# Mutations in a minibinder against an Lcl C-terminal domain-containing protein

The surface covered by the binder was a mixed patch of strands, loops and a short helical stretch, where valine and aromatic side chains lay among serines, glycines and a few charged residues. It belonged to an Lcl C-terminal domain-containing protein from Betaproteobacteria, and the sequence used may represent a single domain. All structures and binding outcomes described here were estimated by computation, and none was measured.

Target sequence: MLAGLCLLGSAQAQSRYTVASSGTEVTDTKTGLTWQRCSAGQSWNGSTCTGSAATYTHEQALAYAKTQTGWRLPSVKELSSLADKGRSNPAIDTTAFPATASDWYWTSSPVVGSPVSAWDVSFNYGGVNGASRDLTYHVRLVR

Starting sequence of the 65-residue helical minibinder: MNHFDSPEVSEMGFEKIEELESEDLTYEEKIEILAEKIEEADSEEAKMAYALAYHIFLEELEEEQ

The two are predicted to dock like this:
Amino acid sequence: MLAGLCLLGSAQAQSRYTVASSGTEVTDTKTGLTWQRCSAGQSWNGSTCTGSAATYTHEQALAYAKTQTGWRLPSVKELSSLADKGRSNPAIDTTAFPATASDWYWTSSPVVGSPVSAWDVSFNYGGVNGASRDLTYHVRLVR
Amino acid sequence: MNHFDSPEVSEMGFEKIEELESEDLTYEEKIEILAEKIEEADSEEAKMAYALAYHIFLEELEEEQ
């Protein structure tokens, strides 16, 4: 028992992203967070995320997250942790997160001083910005 | 507020986060520093960068409470 636990811990330290056996979830060993592998609107087909990554107003994104029991819209801190400034178009590890749109993704985080805005993360360049909650952006859920 | 897809906002914001994280400060102190930086900012880009850092430390403070 104890020897097995030591080996498992060591194996996980060599890779940032661990893909669940289902292929539908990705655990980020840097943060301990688990992410849906596909963007909302896409489906895992056994090899990649297929279909169109849907876009939502911010209110719709929050409502969509509520339909996904156990999952939530990520905070700006959480989502920006996936942005990889060493890549672009998209600025993310596409082996772990295939078919990620090179576009804006919503966070749950409000912009201080601007109640009509929420933070979003662009996976084009890996930038973070605030946008009107009436705009429609993509969603990736976290737990 | 207009949407800006600018790497400089993220870069400035995360640089400020790293700077404040390297200091022996509480989250409350980091938030107070950033509130002053937001008020004093002389550009929209700087203001947004400090607001990003502010929110990240505010979230971390709320997680402790």

Each trial introduced one mutation into the parent sequence, meaning the best design up to that point, and was compared with it. The starting design could not be placed reliably on the target, so none of its residues had contacts that could be assigned.

## The first and third helices

Trial 1 changed I to E at position 56, in the binder's third helix. Checked in silico, this looked like a downgrade. The variant had no reliable placement either. A charge may have been unwelcome in place of a hydrophobic side chain, but no contacts were available to confirm this.

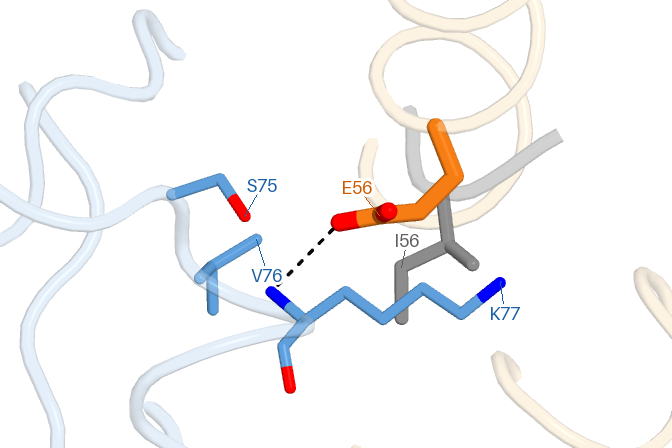
I to E at binder position 56, with the old side chain in gray, the new one in orange and target residues S75, V76 and K77 in blue. Dashes in these pictures mark polar contacts in a single prediction; the description keeps to bonds found in a majority of the models.

Trial 2 replaced Y with R at position 54 of the same helix. According to the calculation, the exchange of an aromatic ring for a positive charge appeared neutral, and the binding mode remained uncertain.

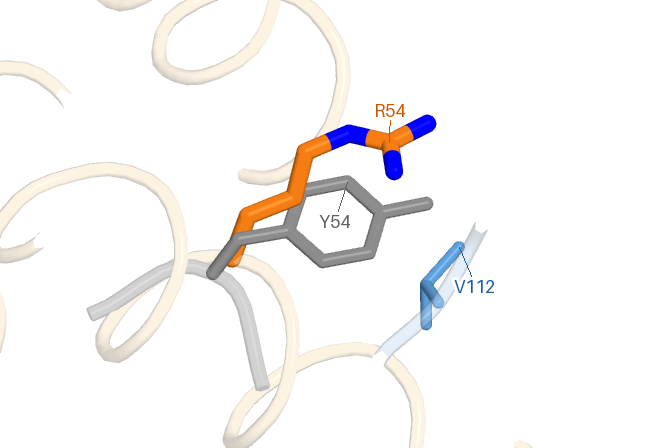
Y to R at position 54, shown with target V112.

Trial 3 changed F to Y at position 14, in the first helix. The variant was expected to bind about as tightly as the parent sequence. The mutation kept the ring and added only a hydroxyl group, and it did not settle the binder's position.

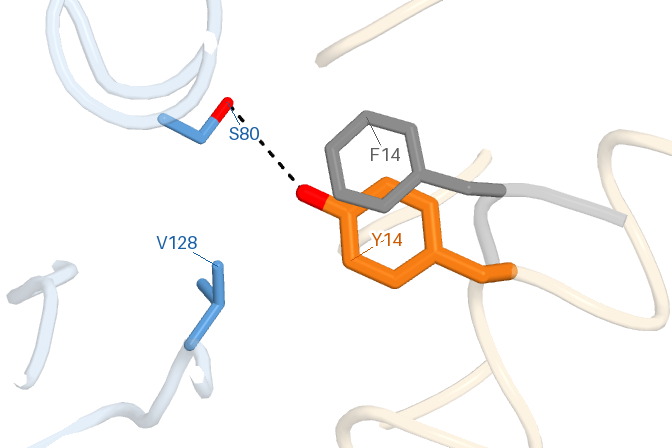
F to Y at position 14, shown with target S80 and V128.

Trial 4 returned to position 56, changing I to M. In silico, this made little difference, and the placement stayed unresolved. Methionine is nonpolar like isoleucine, so its tolerance where glutamate had fared worse suggested a preference for a hydrophobic side chain.

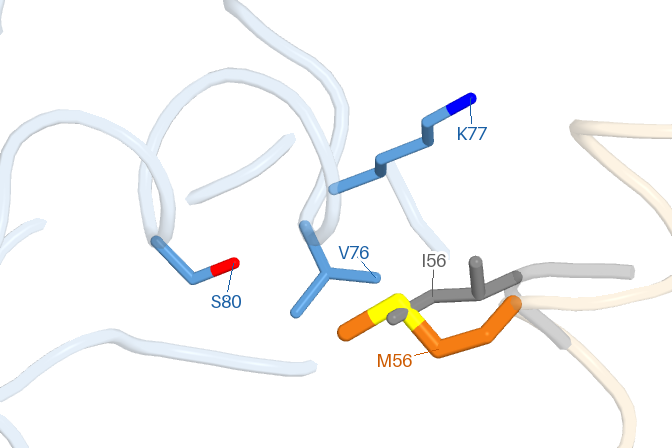
I to M at position 56, shown with target V76, K77 and S80.

## The N-terminal loop and position 52

Trial 5 changed N to L at position 2, in the binder's N-terminal loop. The mutation was predicted to compromise binding. It replaced a polar amide with a hydrocarbon side chain, but without a dependable model of the complex the cause was unclear.

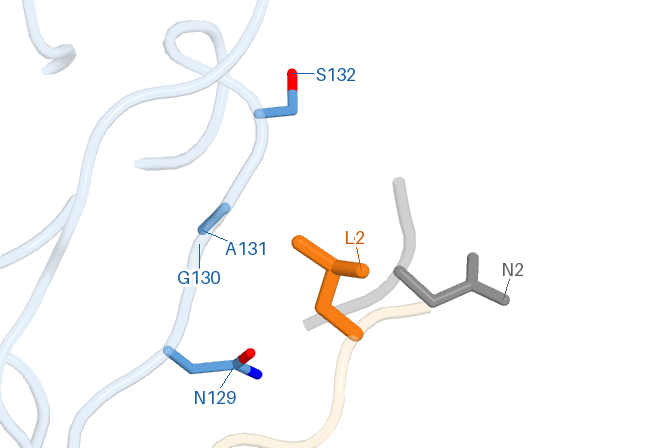
N to L at position 2, shown with target N129, G130, A131 and S132.

Trial 6 changed L to P at position 52, within the third helix. The variant was expected to bind more weakly than the parent sequence, and it too lacked a reliable placement. Proline removes much of leucine's nonpolar bulk and cannot donate a helical backbone hydrogen bond, and either effect could have contributed.

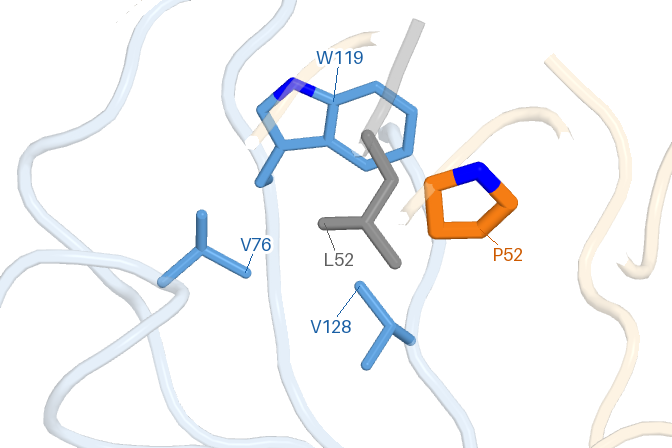
L to P at position 52, shown with target V76, W119 and V128.

Trial 7 replaced S with N at loop position 6. When modelled, this exchange of small polar residues looked inconsequential, and no definite interface emerged.

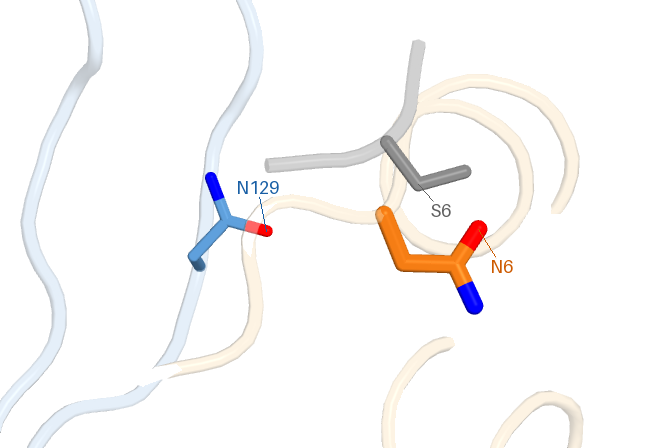
S to N at position 6, shown with target N129.

Trial 8 changed D to T at the neighbouring position 5. In the calculation, this appeared to impair binding. Threonine removed a negative charge and introduced a branch close to the backbone, but the complex was too uncertain to show whether either mattered.

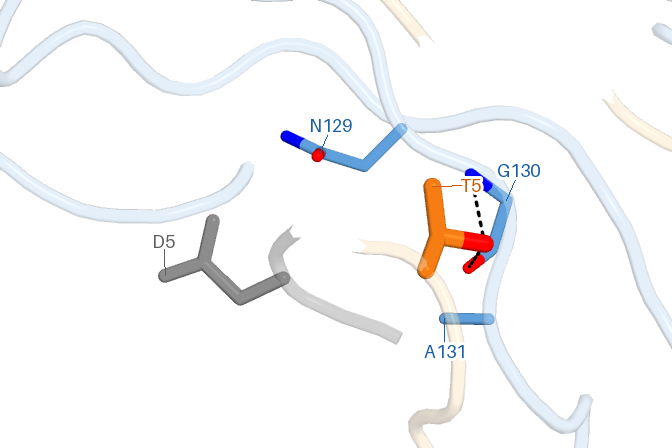
D to T at position 5, with the old binder laid onto the new pose and target N129, G130 and A131 drawn.

## Positions 48, 11 and 52

Trial 9 changed M to L at position 48, in the third helix. The variant was expected to bind about as well as the parent sequence. Its placement remained doubtful, although the result was consistent with the similar size and hydrophobicity of the two residues.

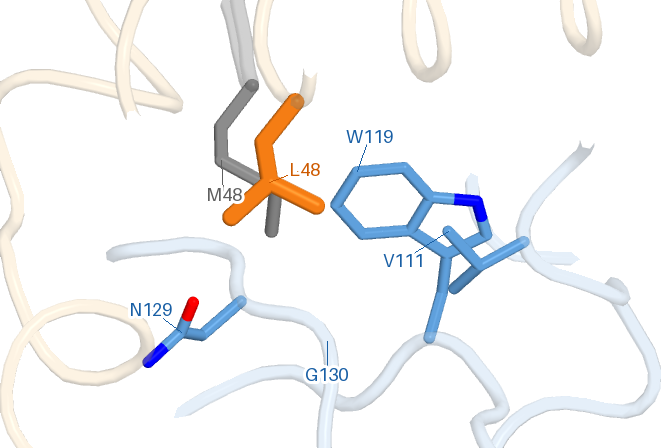
M to L at position 48, shown with target V111, W119, N129 and G130.

Trial 10 changed M to Y at the same position. Examined in silico, this looked like a step down, again without a trustworthy binding mode. Since leucine had been tolerated, the position may have suited an aliphatic chain better than a large, rigid ring bearing a hydroxyl.

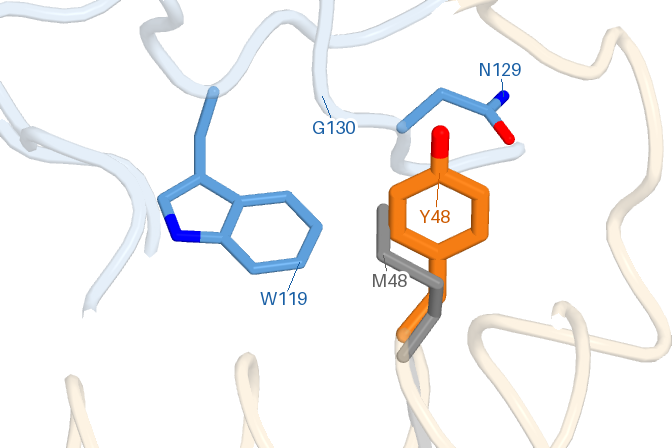
M to Y at position 48, shown with target W119, N129 and G130.

Trial 11 reversed a charge in the first helix, changing E to R at position 11. The predicted effect on binding was negligible, and the binder still had no settled position.

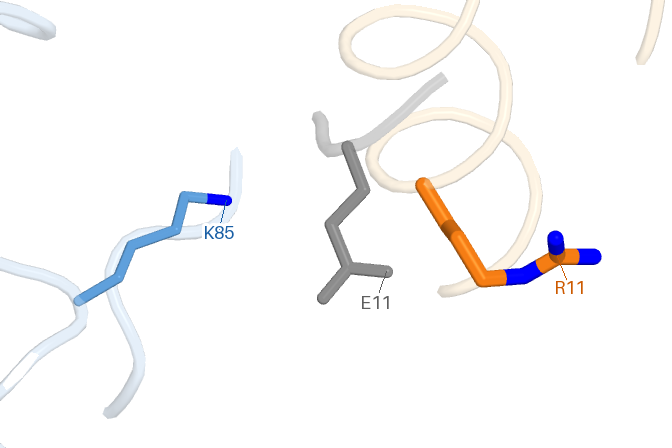
E to R at position 11, shown with target K85.

Trial 12 changed L to Q at position 52. Weaker binding was expected for this variant, whose contacts also could not be assigned. Glutamine, unlike proline, sits comfortably in helices, so the loss of leucine's hydrophobic side chain was the simplest explanation for both results at this position.

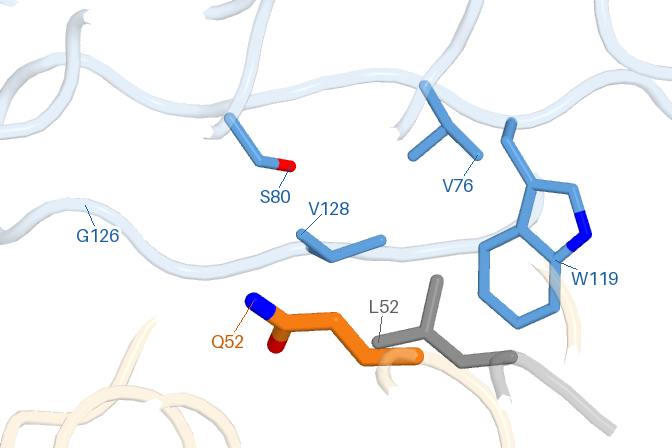
L to Q at position 52, shown with target V76, S80, W119, G126 and V128.

## The acidic end of the third helix

Trial 13 changed E to D at position 59. In silico, the variant looked inferior to the parent sequence and remained poorly placed. Because the charge was preserved, aspartate's shorter reach or lower helix propensity was a plausible cause.

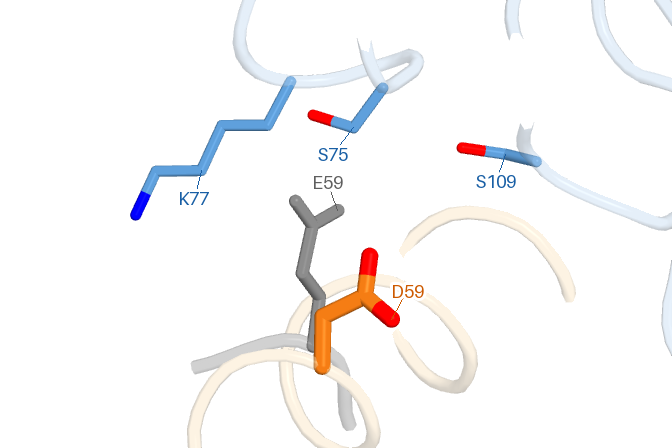
E to D at position 59, shown with target S75, K77 and S109.

Trial 14 changed E to K at position 60. The calculation indicated that this charge reversal weakened binding. The uncertain placement left no specific interaction to account for the loss.

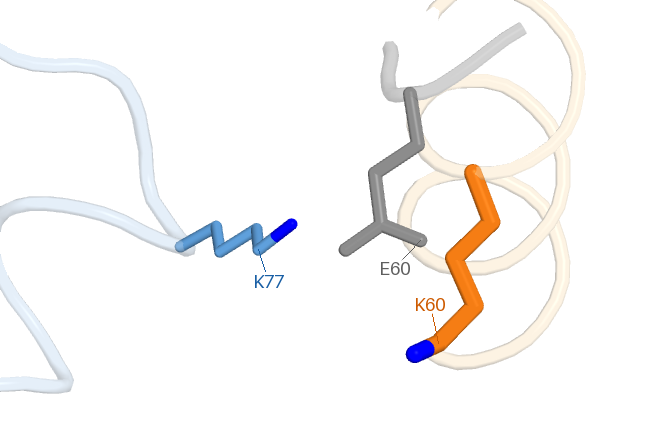
E to K at position 60, shown with target K77.

Trial 15 changed E to A at the same position. This variant was expected to bind about as tightly as the parent sequence, with its orientation equally unresolved. The acid therefore seemed dispensable, and the lysine result more likely reflected an unfavorable positive charge. The starting design was still the parent sequence.

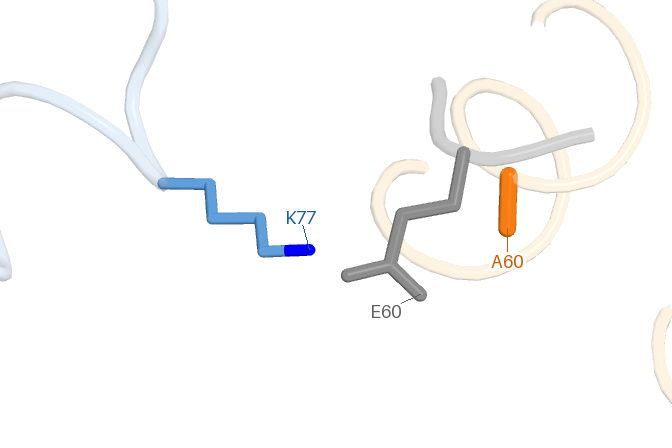
E to A at position 60, shown with target K77.

## The middle of the third helix and the N-terminal loop

Trial 16 changed A to K at position 51, in the third helix, where the alanine had no assignable contacts. Checked in silico, this looked like a large upgrade, and the mutation was carried forward. The binder now adopted a credible pose, in which its K51 formed a hydrogen bond to the backbone of target V112 and lay against target V112 and W119. Lysine combines a long hydrocarbon stem with a terminal amino group, so it could probably cover these nonpolar side chains while reaching a backbone carbonyl. Alanine was too short for either role. No salt bridge was involved, which suggested that reach and hydrogen bonding mattered more than charge pairing.

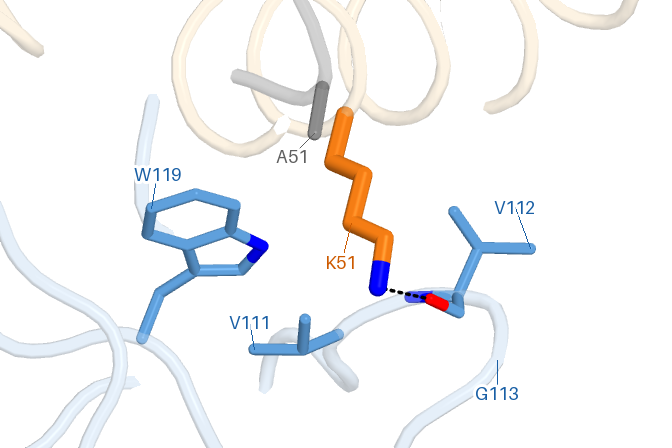
A to K at position 51, shown with target V111, V112, G113 and W119.

Trial 17 changed H to E at position 3 of the new parent sequence, where the histidine only grazed target W104. The mutation was predicted to compromise binding and was not kept. The glutamate made no persistent contact with the target. Losing so marginal a contact did not readily explain the decline, although added negative charge on an already acidic binder may have played a part.

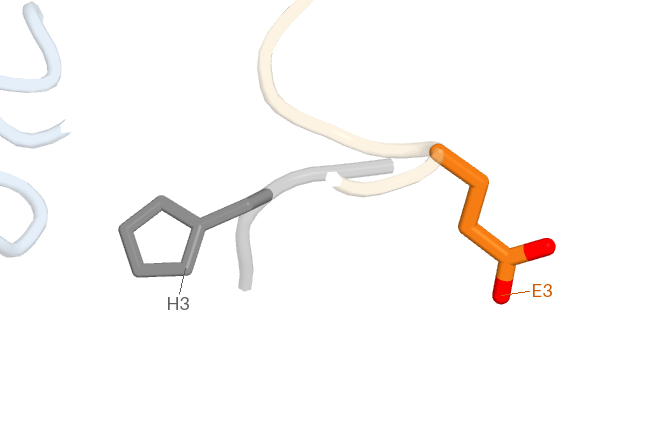
H to E at position 3, with the old binder laid onto the new pose and no target residue close enough to be drawn.

Trial 18 changed H to Q at position 55, one helical turn from binder K51. The histidine formed a hydrogen bond to target S109 and rested against S109 and P110. The variant was expected to bind much more tightly, and it became the parent sequence. The glutamine itself did less than the histidine had, retaining only the packing against S109.

The gains lay elsewhere. Binder E59 acquired hydrogen bonds to target S109 and the backbone of target K77, and binder F14 came to rest on target V128, while binder E60 lost its salt bridge to K77. Replacing the rigid ring with a flexible amide may have freed S109 for E59 and let the helix seat more favorably.

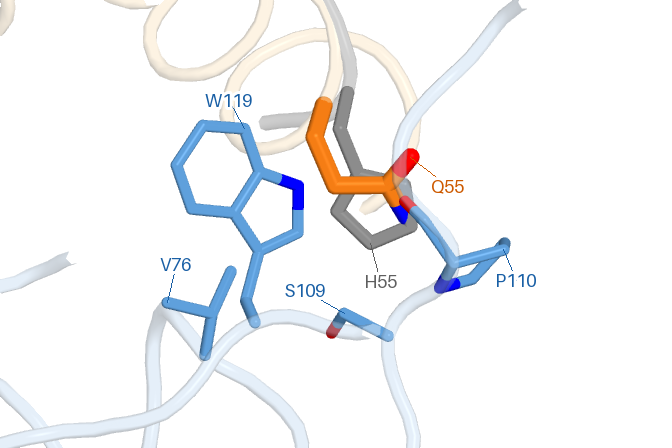
H to Q at position 55, shown with target V76, S109, P110 and W119.

Trial 19 changed F to N at loop position 4, where the phenylalanine made only glancing contact with target N129. In silico, the mutation looked neutral, and it was not retained. The asparagine brushed target W104 instead, and binder F14 lost its packing on target V128. Neither that packing nor the ring at position 4 therefore seemed essential.

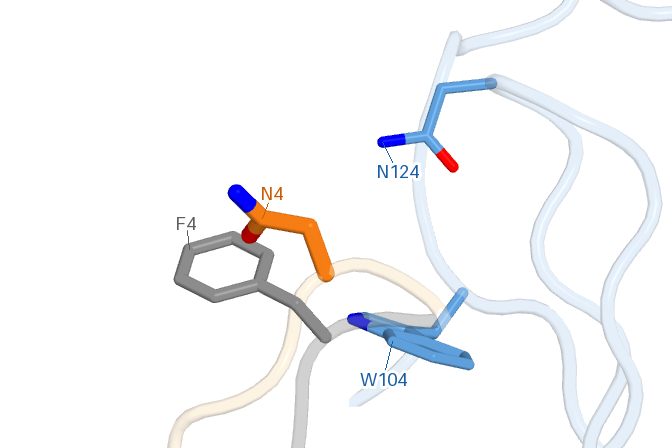
F to N at position 4, shown with target W104 and N124.

## The assembled interface

The best design overall was that of trial 18, which combined A to K at position 51 with H to Q at position 55. It had a confidently modelled interface and was predicted to bind far better than the starting design.

Final sequence: MNHFDSPEVSEMGFEKIEELESEDLTYEEKIEILAEKIEEADSEEAKMAYKLAYQIFLEELEEEQ

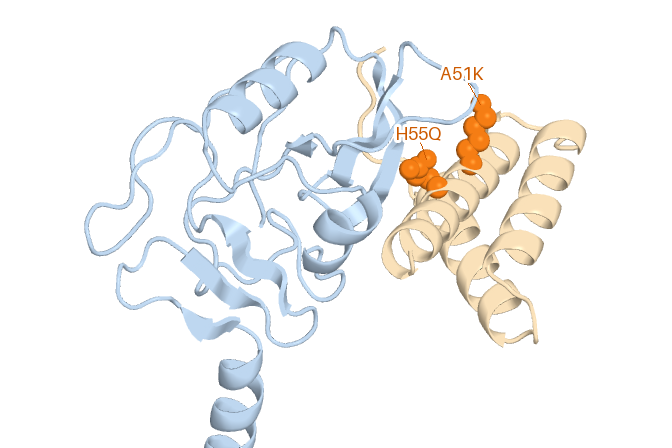
The whole final complex, with the target in pale blue, the binder in pale orange and the side chains changed from the start, K51 and Q55, as orange spheres.

The third helix carried most of the interface. Binder M48, K51 and L52 gathered around target W119, with M48 also covering V111 and L52 covering V128, while binder Y54 joined K51 against V112. Farther along, binder I56 lay on target V76 and K77, and binder E59 hydrogen bonded to S75, S109 and the K77 backbone. Binder E60 packed against K77, and binder E63 formed a salt bridge with it, though close to the like charge of target E78.

Outside this helix, binder D5 hydrogen bonded to target S122 and leaned on Y125, and binder S10 contacted G127 and V128, with a hydrogen bond to the V128 backbone. These contacts offered plausible reasons for several early losses, although those variants had been tested on a parent sequence with no dependable pose.

## What the predictions favored

The predictions favored a helix that covered the target's nonpolar patch and placed polar groups along its edges. The clearest preferences were lysine at binder position 51, reaching across W119 to the V112 backbone, and glutamine rather than histidine at 55, beside S109. More tentatively, they favored aliphatic side chains at 48, 52 and 56, a full-length glutamate at 59 and aspartate at 5.

They disfavored tyrosine at 48, proline or glutamine at 52, glutamate at 56, and lysine at 60, where it would probably be repelled by target K77. In the N-terminal loop, leucine at 2, glutamate at 3 and threonine at 5 were also predicted to weaken binding, for reasons that remained uncertain.